Substitutions in a nanobody against a rhodanese domain-containing protein

The target is a bacterial rhodanese domain-containing protein: MEHISADELHNRVANLSSEDLILDVRSPSEFNEGHIEGAQNTPHEEVTSEVDGLKTYKTVYVHCKMGGRAKMAAEALEGAGLENIVCVSDGGMQRWTDMGWPMVK

The starting nanobody, numbered sequentially along its chain, is: QVQLAETGGGLVQPGGARTLSCAASESVTSMNGLGWYRQAPGKPRELVAEINPFGPTKYGDSLKGRFTISRDNAANTVNLQMNNLAPEDTALYYCNALRIKGGEKNEYWGQGTQVTVSS

Structure prediction before any mutation:
Amino acid sequence: MEHISADELHNRVANLSSEDLILDVRSPSEFNEGHIEGAQNTPHEEVTSEVDGLKTYKTVYVHCKMGGRAKMAAEALEGAGLENIVCVSDGGMQRWTDMGWPMVK
Amino acid sequence: QVQLAETGGGLVQPGGARTLSCAASESVTSMNGLGWYRQAPGKPRELVAEINPFGPTKYGDSLKGRFTISRDNAANTVNLQMNNLAPEDTALYYCNALRIKGGEKNEYWGQGTQVTVSS
Repeated sequence: MEHISADELHNRVANLSSEDLILDVRSPSEFNEGHIEGAQNTPHEEVTSEVDGLKTYKTVYVHCKMGGRAKMAAEALEGAGLENIVCVSDGGMQRWTDMGWPMVK
Repeated sequence: QVQLAETGGGLVQPGGARTLSCAASESVTSMNGLGWYRQAPGKPRELVAEINPFGPTKYGDSLKGRFTISRDNAANTVNLQMNNLAPEDTALYYCNALRIKGGEKNEYWGQGTQVTVSS
């Protein structure tokens, strides 16, 4: 699967389409404190229950706080048969916050 | 399943303005994409404007600044404000929605509303 940084995700956001998904695999409380606009939240330990729904997107960008949970989730999803994953494995919402990039609650 | 109904078309003078409205039978907040397309006689359907959840609205070439798309969650509509209309804007205008849910991708279209700019 493709791996990108949080900086590369930020560069791509303006060009995502309605067929793409940003999947935030942090806890619900982390998500509610601030997340990327349009992102969907599924905690990393629960992502395999979403595989059938995730298959219908063109590209699923999996991210978390710093990349660790995103790698775990992306590997679990790939093992469950998902082929449309881009893993944000270098940085995440910590980098987003540090850079002052746009977020919503 | 999702029904879209356009209103607001009609005849308009050059330089005039018009607002199109699209009413949805289900919540507009449940849609992955919402947009307006248009088709002039003998031409392919083309993007006018689109709202998606990730970034700024998208507009067809050279329409930004004249046309503005908006979503009204309370009225459950998607609206297109068109300013400084010219004969080249004469077309059938379609509301469009994309929903990705439950392992399914569904695209919905309205019947269209005609906008005619007199020469």

All the structures and binding effects described here come from computational prediction, and none has been measured in a laboratory.

Our first variant combines G33S in CDR1 with G103R and E104T in CDR3. In the starting design, our reference, Gly33 grazes the target's Ser18, Gly103 grazes its helical residues Asp52, Gly53 and Thr56, and Glu104 just reaches that same Thr56. Is the predicted binding better, worse or the same?

Result: Far worse. The nanobody can no longer be placed on the target with confidence. The glycines may provide needed room or flexibility, but we cannot single out one substitution.

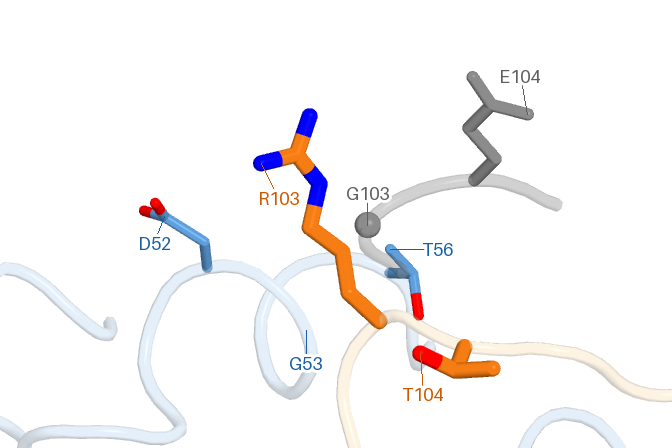
G103R and E104T near target Asp52, Gly53 and Thr56, with old side chains in gray, new ones in orange and target residues in blue. Throughout, dashed lines are the polar contacts of just the one model drawn; a bond that most other predictions lack is treated as absent in the text.

Asn52, in the binder's CDR2, rests against target Ser18. Would N52T be likely to compromise the binder's hold?

Result: Yes, the predicted hold is far weaker, and no reliable complex emerges. Threonine is also polar, but it branches close to the backbone and lacks the amide, so it probably fits this spot poorly.

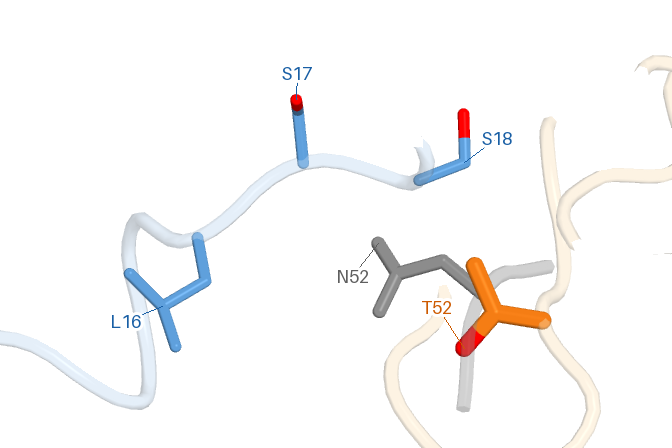
N52T, overlaid on the reference, beside target Leu16, Ser17 and Ser18.

Ile100, in CDR3, leans on target Tyr57. Can you tell me whether binding gets worse or better with I100F?

Result: Far worse, the prediction says, and the binding arrangement becomes uncertain. Aromatic rings can stack well, but phenylalanine may be too bulky here. The starting design remains the reference.

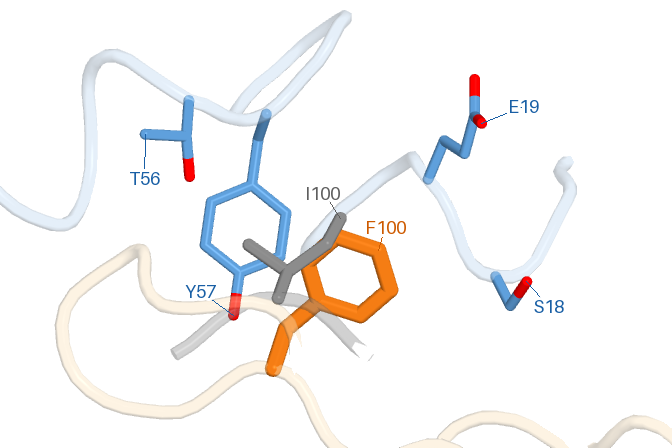
I100F with target Ser18, Glu19, Thr56 and Tyr57.

Now take P53R, I100L and K101R together. Pro53 in CDR2 shares a backbone-to-backbone hydrogen bond with target Gly38. In CDR3, Ile100 meets target Tyr57, while Lys101 has no lasting partner. Should this variant bind worse than the reference?

Result: No, it is predicted to bind better, and it becomes the reference. Arg53 lies against target Gly38 and hydrogen-bonds to its backbone. Leu100 contacts target Thr56 and Tyr57, with a backbone hydrogen bond to the tyrosine, while Arg101 stays unengaged. The binder's framework residue Arg71 also gains a salt bridge to target Glu37. The nanobody may be seated better overall, though no single substitution can take the credit.

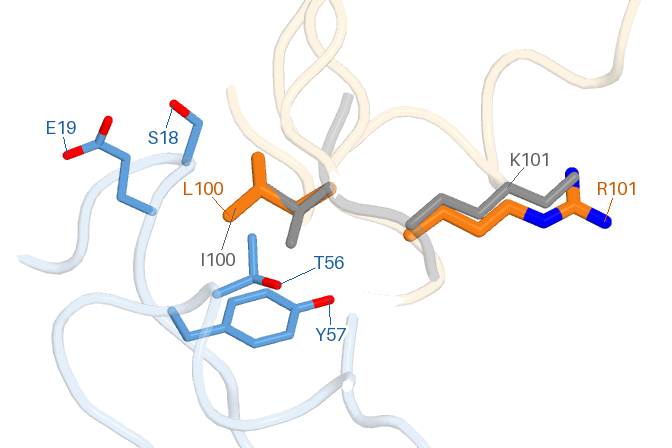
I100L and K101R with target Ser18, Glu19, Thr56 and Tyr57.

Pro56, in CDR2, sits against target Ala14. Is binding lost with P56V?

Result: No, predicted binding improves, and we carry Val56 forward. It keeps the contact with target Ala14, and binder Asn32 gains a hydrogen bond to target Tyr57. Valine may preserve the nonpolar contact while releasing the backbone from proline's ring.

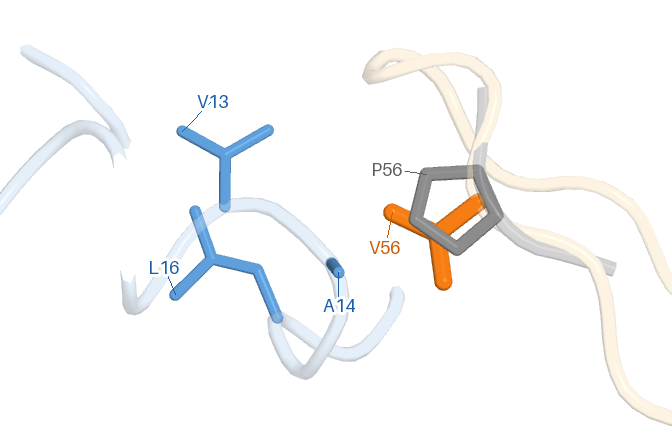
P56V beside target Val13, Ala14 and Leu16.

N32M, G55V and G103H alter all three CDRs. Asn32 contacts target Ser18 and hydrogen-bonds to target Tyr57, Gly55 skims target Glu37, and Gly103 skims the target's Asp52, Gly53 and Thr56. Is this variant better than the reference, worse or the same?

Result: Far worse in the prediction, with no trustworthy placement. All three side chains grow, so crowding is plausible, but their effects cannot be separated.

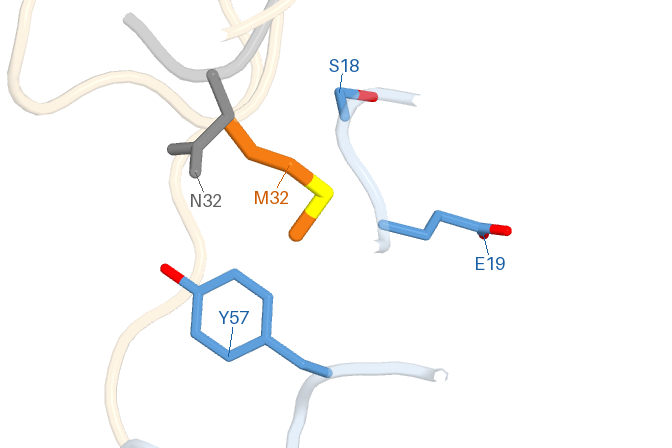
N32M near target Ser18, Glu19 and Tyr57.

Consider N32S, R53Y and L98M. Asn32 engages the target's Ser18 and Tyr57, Arg53 holds target Gly38 through packing and hydrogen bonding, and Leu98 in CDR3 brushes target Ser18. Would these substitutions loosen the hold?

Result: Yes, a large loss is predicted. The modelled complex is too uncertain to show new contacts, and any of the three substitutions could be responsible.

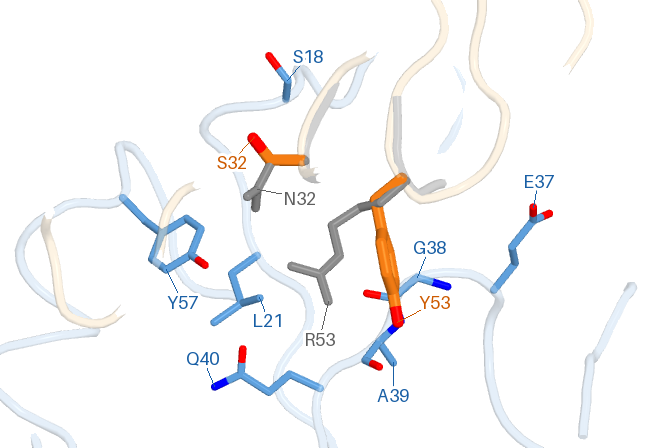
R53Y and N32S, overlaid on the reference, with target Ser18, Glu37, Gly38 and Tyr57.

L100I restores the original CDR3 residue. Leu100 currently touches target Thr56 and Tyr57, and its backbone hydrogen-bonds to the latter. Does binding get worse or better?

Result: Better, by prediction, so this is our new reference. Ile100 keeps the same contacts, and binder Asn32 loses its hydrogen bond to target Tyr57, so the contacts do not explain the gain. Isoleucine's branching may suit the loop, which suggests that leucine was not what helped when it arrived with P53R and K101R.

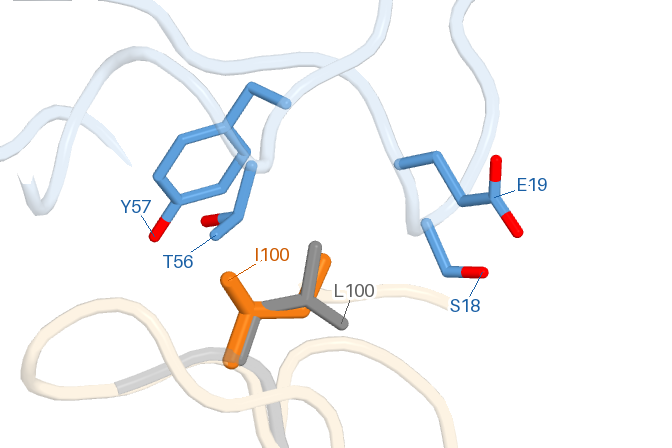
L100I with target Ser18, Glu19, Thr56 and Tyr57.

The binder's Leu98 makes only glancing contact with target Ser18. As we decide which designs to keep, should we expect L98Q to bind worse than the reference?

Result: Yes, it is predicted to be far worse. Yet Gln98 hydrogen-bonds to target Ser18, and binder Asn32 regains its bond to target Tyr57. Perhaps leucine supports the binder's loops, or the new bond fails to repay the cost of stripping water from an amide.

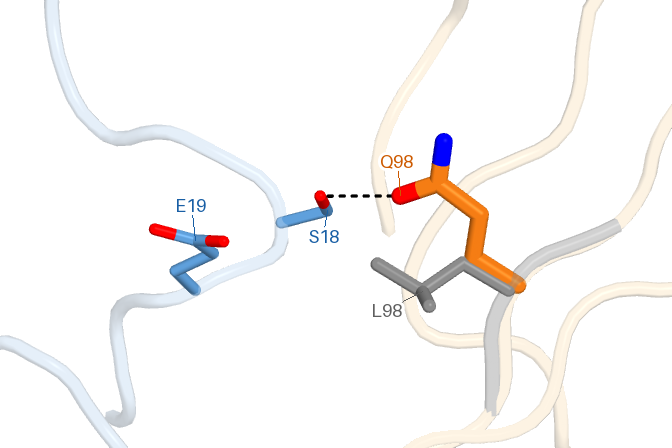
L98Q beside target Ser18 and Glu19.

Next come G33E, V56G and G103L. Val56 rests on target Ala14, while Gly33 lightly touches target Ser18 and Gly103 the target's Asp52, Gly53 and Thr56. Is binding lost?

Result: Yes, predicted binding falls steeply, leaving no dependable structure of the complex. Removing valine's nonpolar side chain could hurt, as could filling the space at either glycine.

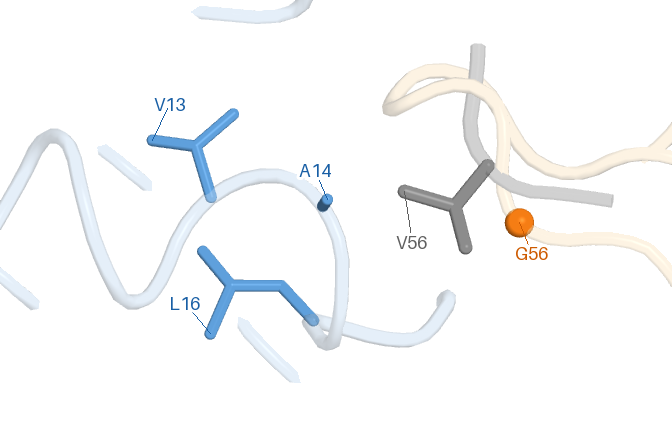
V56G beside target Val13, Ala14 and Leu16.

N32L changes only the CDR1 asparagine that lies against target Ser18. Is it better, worse or the same?

Result: Far worse, as computed, and the binder finds no convincing position. Leucine is close to asparagine in shape, so the polar amide probably matters. Methionine and serine here also appear in poor variants, though alongside other substitutions.

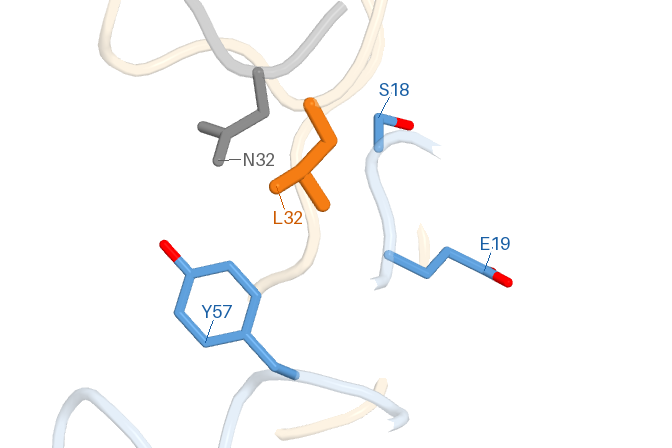
N32L near target Ser18, Glu19 and Tyr57.

The binder's Arg53 presses on target Gly38 and hydrogen-bonds to its backbone. Would R53M compromise the hold?

Result: Unlikely; the predicted hold is about the same, and the reference keeps arginine. Met53 loses the hydrogen bond but still lies against target Gly38. A long, flexible side chain seems to be enough, even without a charge.

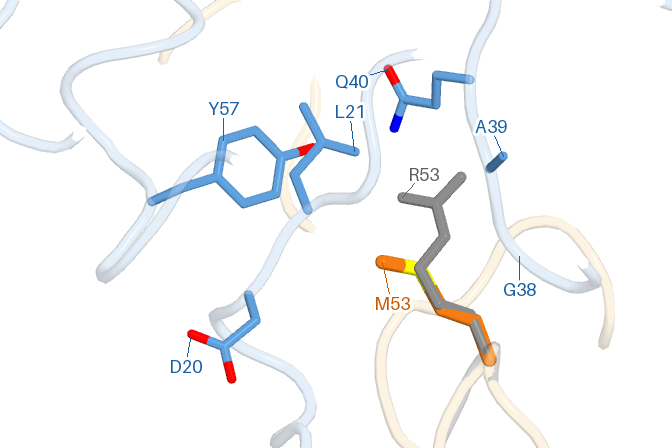
R53M with target Leu21, Gly38, Ala39 and Gln40.

Gly102, in CDR3, just reaches Gly53 in a target helix. Would you say binding gets worse or better with G102I?

Result: Far worse, according to the prediction. Ile102 settles against target Asp52 and Gly53, but binder Ile100 loses its backbone hydrogen bond to target Tyr57, and binder Asn52 loses contact with target Ser17. The added bulk may shift the binder away from more valuable interactions.

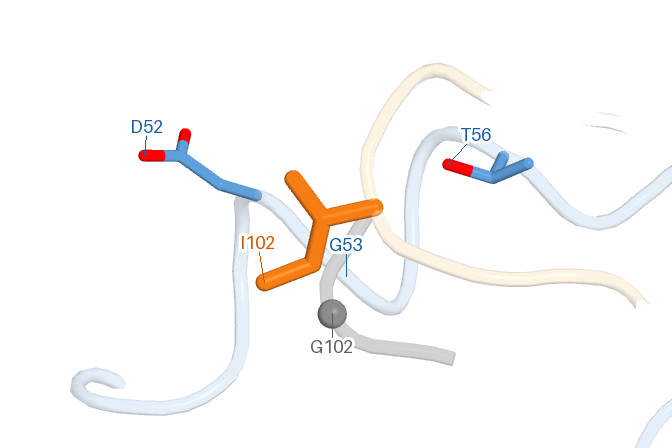
G102I near target Asp52, Gly53 and Thr56.

I100V trims one carbon from the binder residue that contacts target Thr56 and Tyr57 and bonds to that tyrosine through its backbone. Should this variant bind worse than the reference?

Result: Yes, it is expected to bind far worse. Val100 still touches target Tyr57, but both the Thr56 contact and the hydrogen bond disappear. Isoleucine's extra reach probably helps to position the loop.

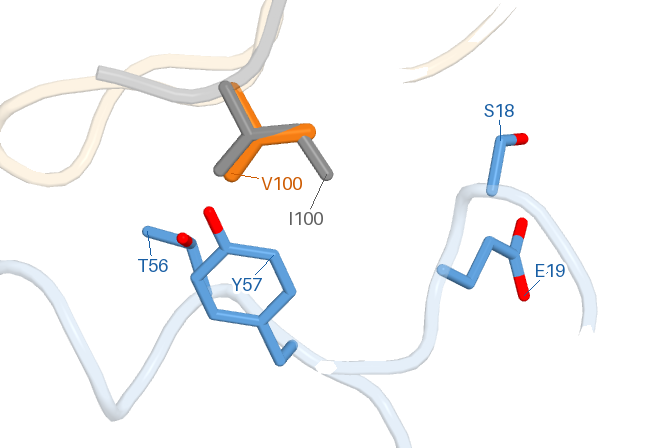
I100V with target Ser18, Glu19, Thr56 and Tyr57.

Gly55, in CDR2, is in faint contact with target Glu37. Is binding lost with G55K?

Result: No, predicted binding is preserved, and the reference stays as it is. Lys55 lies along target Glu37 and forms a salt bridge with it. The attraction may only offset the cost of immobilizing lysine and drawing the charges out of water.

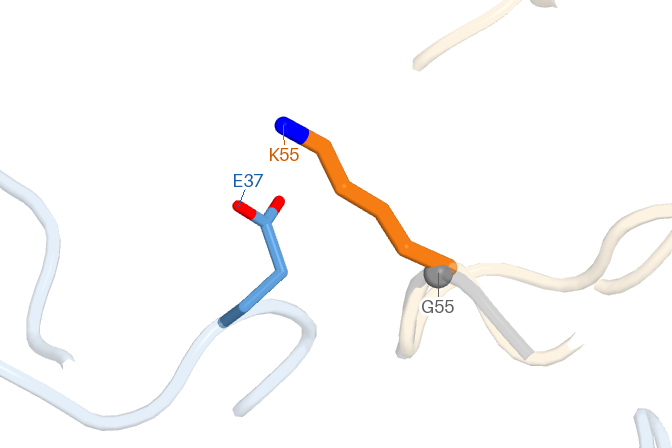
G55K beside target Glu37.

Phe54, in CDR2, nestles among the target's Leu16, Asp20, Leu21, Ile22 and Gly38. Is F54Y better, worse or the same?

Result: Worse, in the prediction. Tyr54 hydrogen-bonds to the backbone of target Asp20 and Ile22 but loses contact with target Leu21. Accommodating the hydroxyl probably moves the ring from its best fit in this largely nonpolar patch.

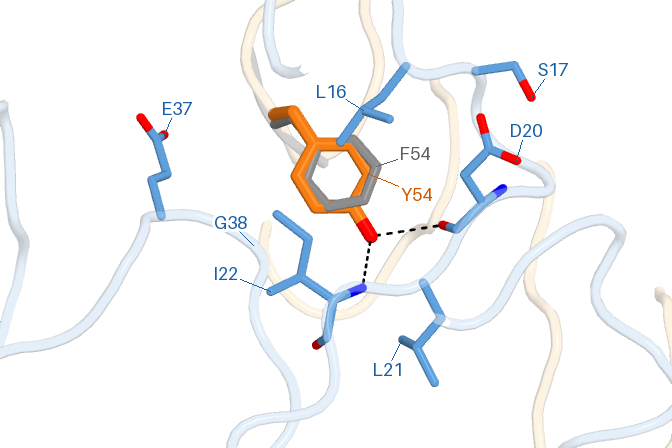
F54Y among target Leu16, Asp20, Leu21, Ile22 and Gly38.

Now combine N52R, L98H and I100F. Asn52 hydrogen-bonds to the backbone of target Leu16 and touches target Ser17 and Ser18. Leu98 brushes that same Ser18, and Ile100 engages target Thr56 and Tyr57. Would the hold be compromised?

Result: Yes, severely, by prediction, with no credible bound arrangement. I100F is damaging alone in the starting design and may suffice here, so we learn little about the other two substitutions.

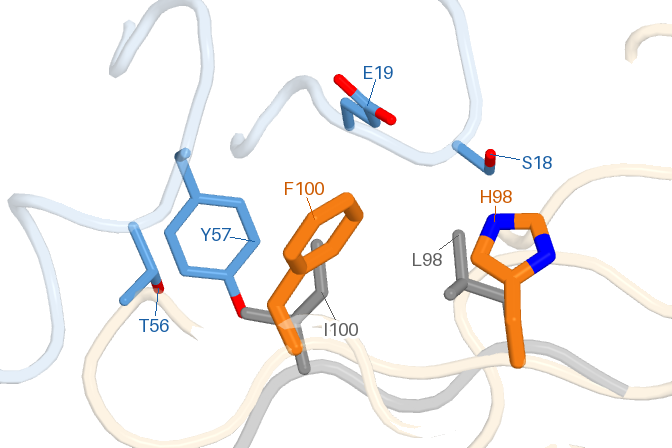
I100F and L98H, overlaid on the reference, with target Ser18, Glu19, Thr56 and Tyr57.

Lys105, in CDR3, forms a salt bridge with target Glu19. Does K105N make binding worse or better?

Result: Far worse, as modelled. Asn105 has no persistent contact with the target, although binder Asn32 recovers its hydrogen bond to target Tyr57. The shorter, neutral side chain cannot replace the charge pair, which probably explains the loss.

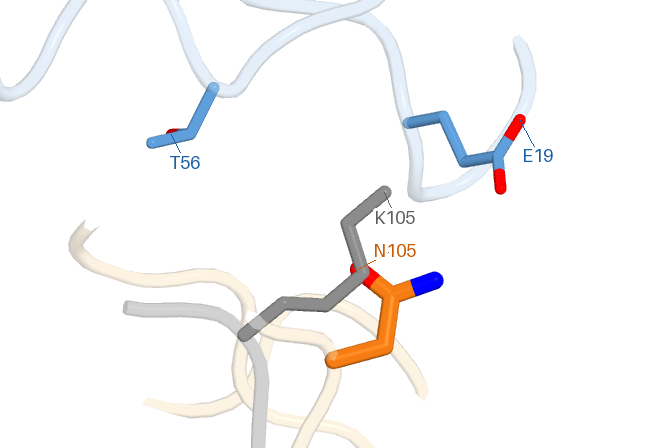
K105N near target Glu19 and Thr56.

The best design overall is the reference reached with L100I. It differs from the start by P53R, P56V and K101R, has a confidently modelled interface, and is predicted to bind far better than the starting nanobody.

Its sequence is: QVQLAETGGGLVQPGGARTLSCAASESVTSMNGLGWYRQAPGKPRELVAEINRFGVTKYGDSLKGRFTISRDNAANTVNLQMNNLAPEDTALYYCNALRIRGGEKNEYWGQGTQVTVSS

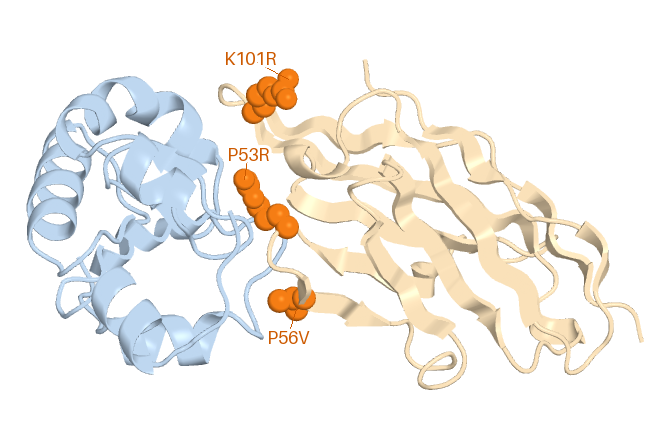
The whole final complex, with the target in pale blue, the binder in pale orange and the side chains that differ from the start as orange spheres.

So what does this target want from a binder? In CDR2, the predictions favor phenylalanine at 54 against the patch around target Leu16, Leu21 and Ile22, and asparagine at 52 along target Leu16 to Ser18. They accept a long, flexible arginine or methionine at 53 over target Gly38, and prefer valine to proline at 56 beside target Ala14.

In CDR3, they favor isoleucine at 100 against target Thr56 and Tyr57, with leucine a poorer fit and valine or phenylalanine far poorer. They also favor a positively charged lysine at 105 for target Glu19, while framework Arg71 pairs with target Glu37 in a contact no variant tests directly. Beside target Ser18, the binder does best with a polar Asn32 and a nonpolar Leu98.

The predictions argue against bulk at binder position 102, and possibly at 33 and 103, which change only in combinations. They also caution against adding polar contacts for their own sake: the new hydrogen bonds from binder positions 54 and 98 come with weaker predicted binding, and the new salt bridge from 55 brings no clear gain.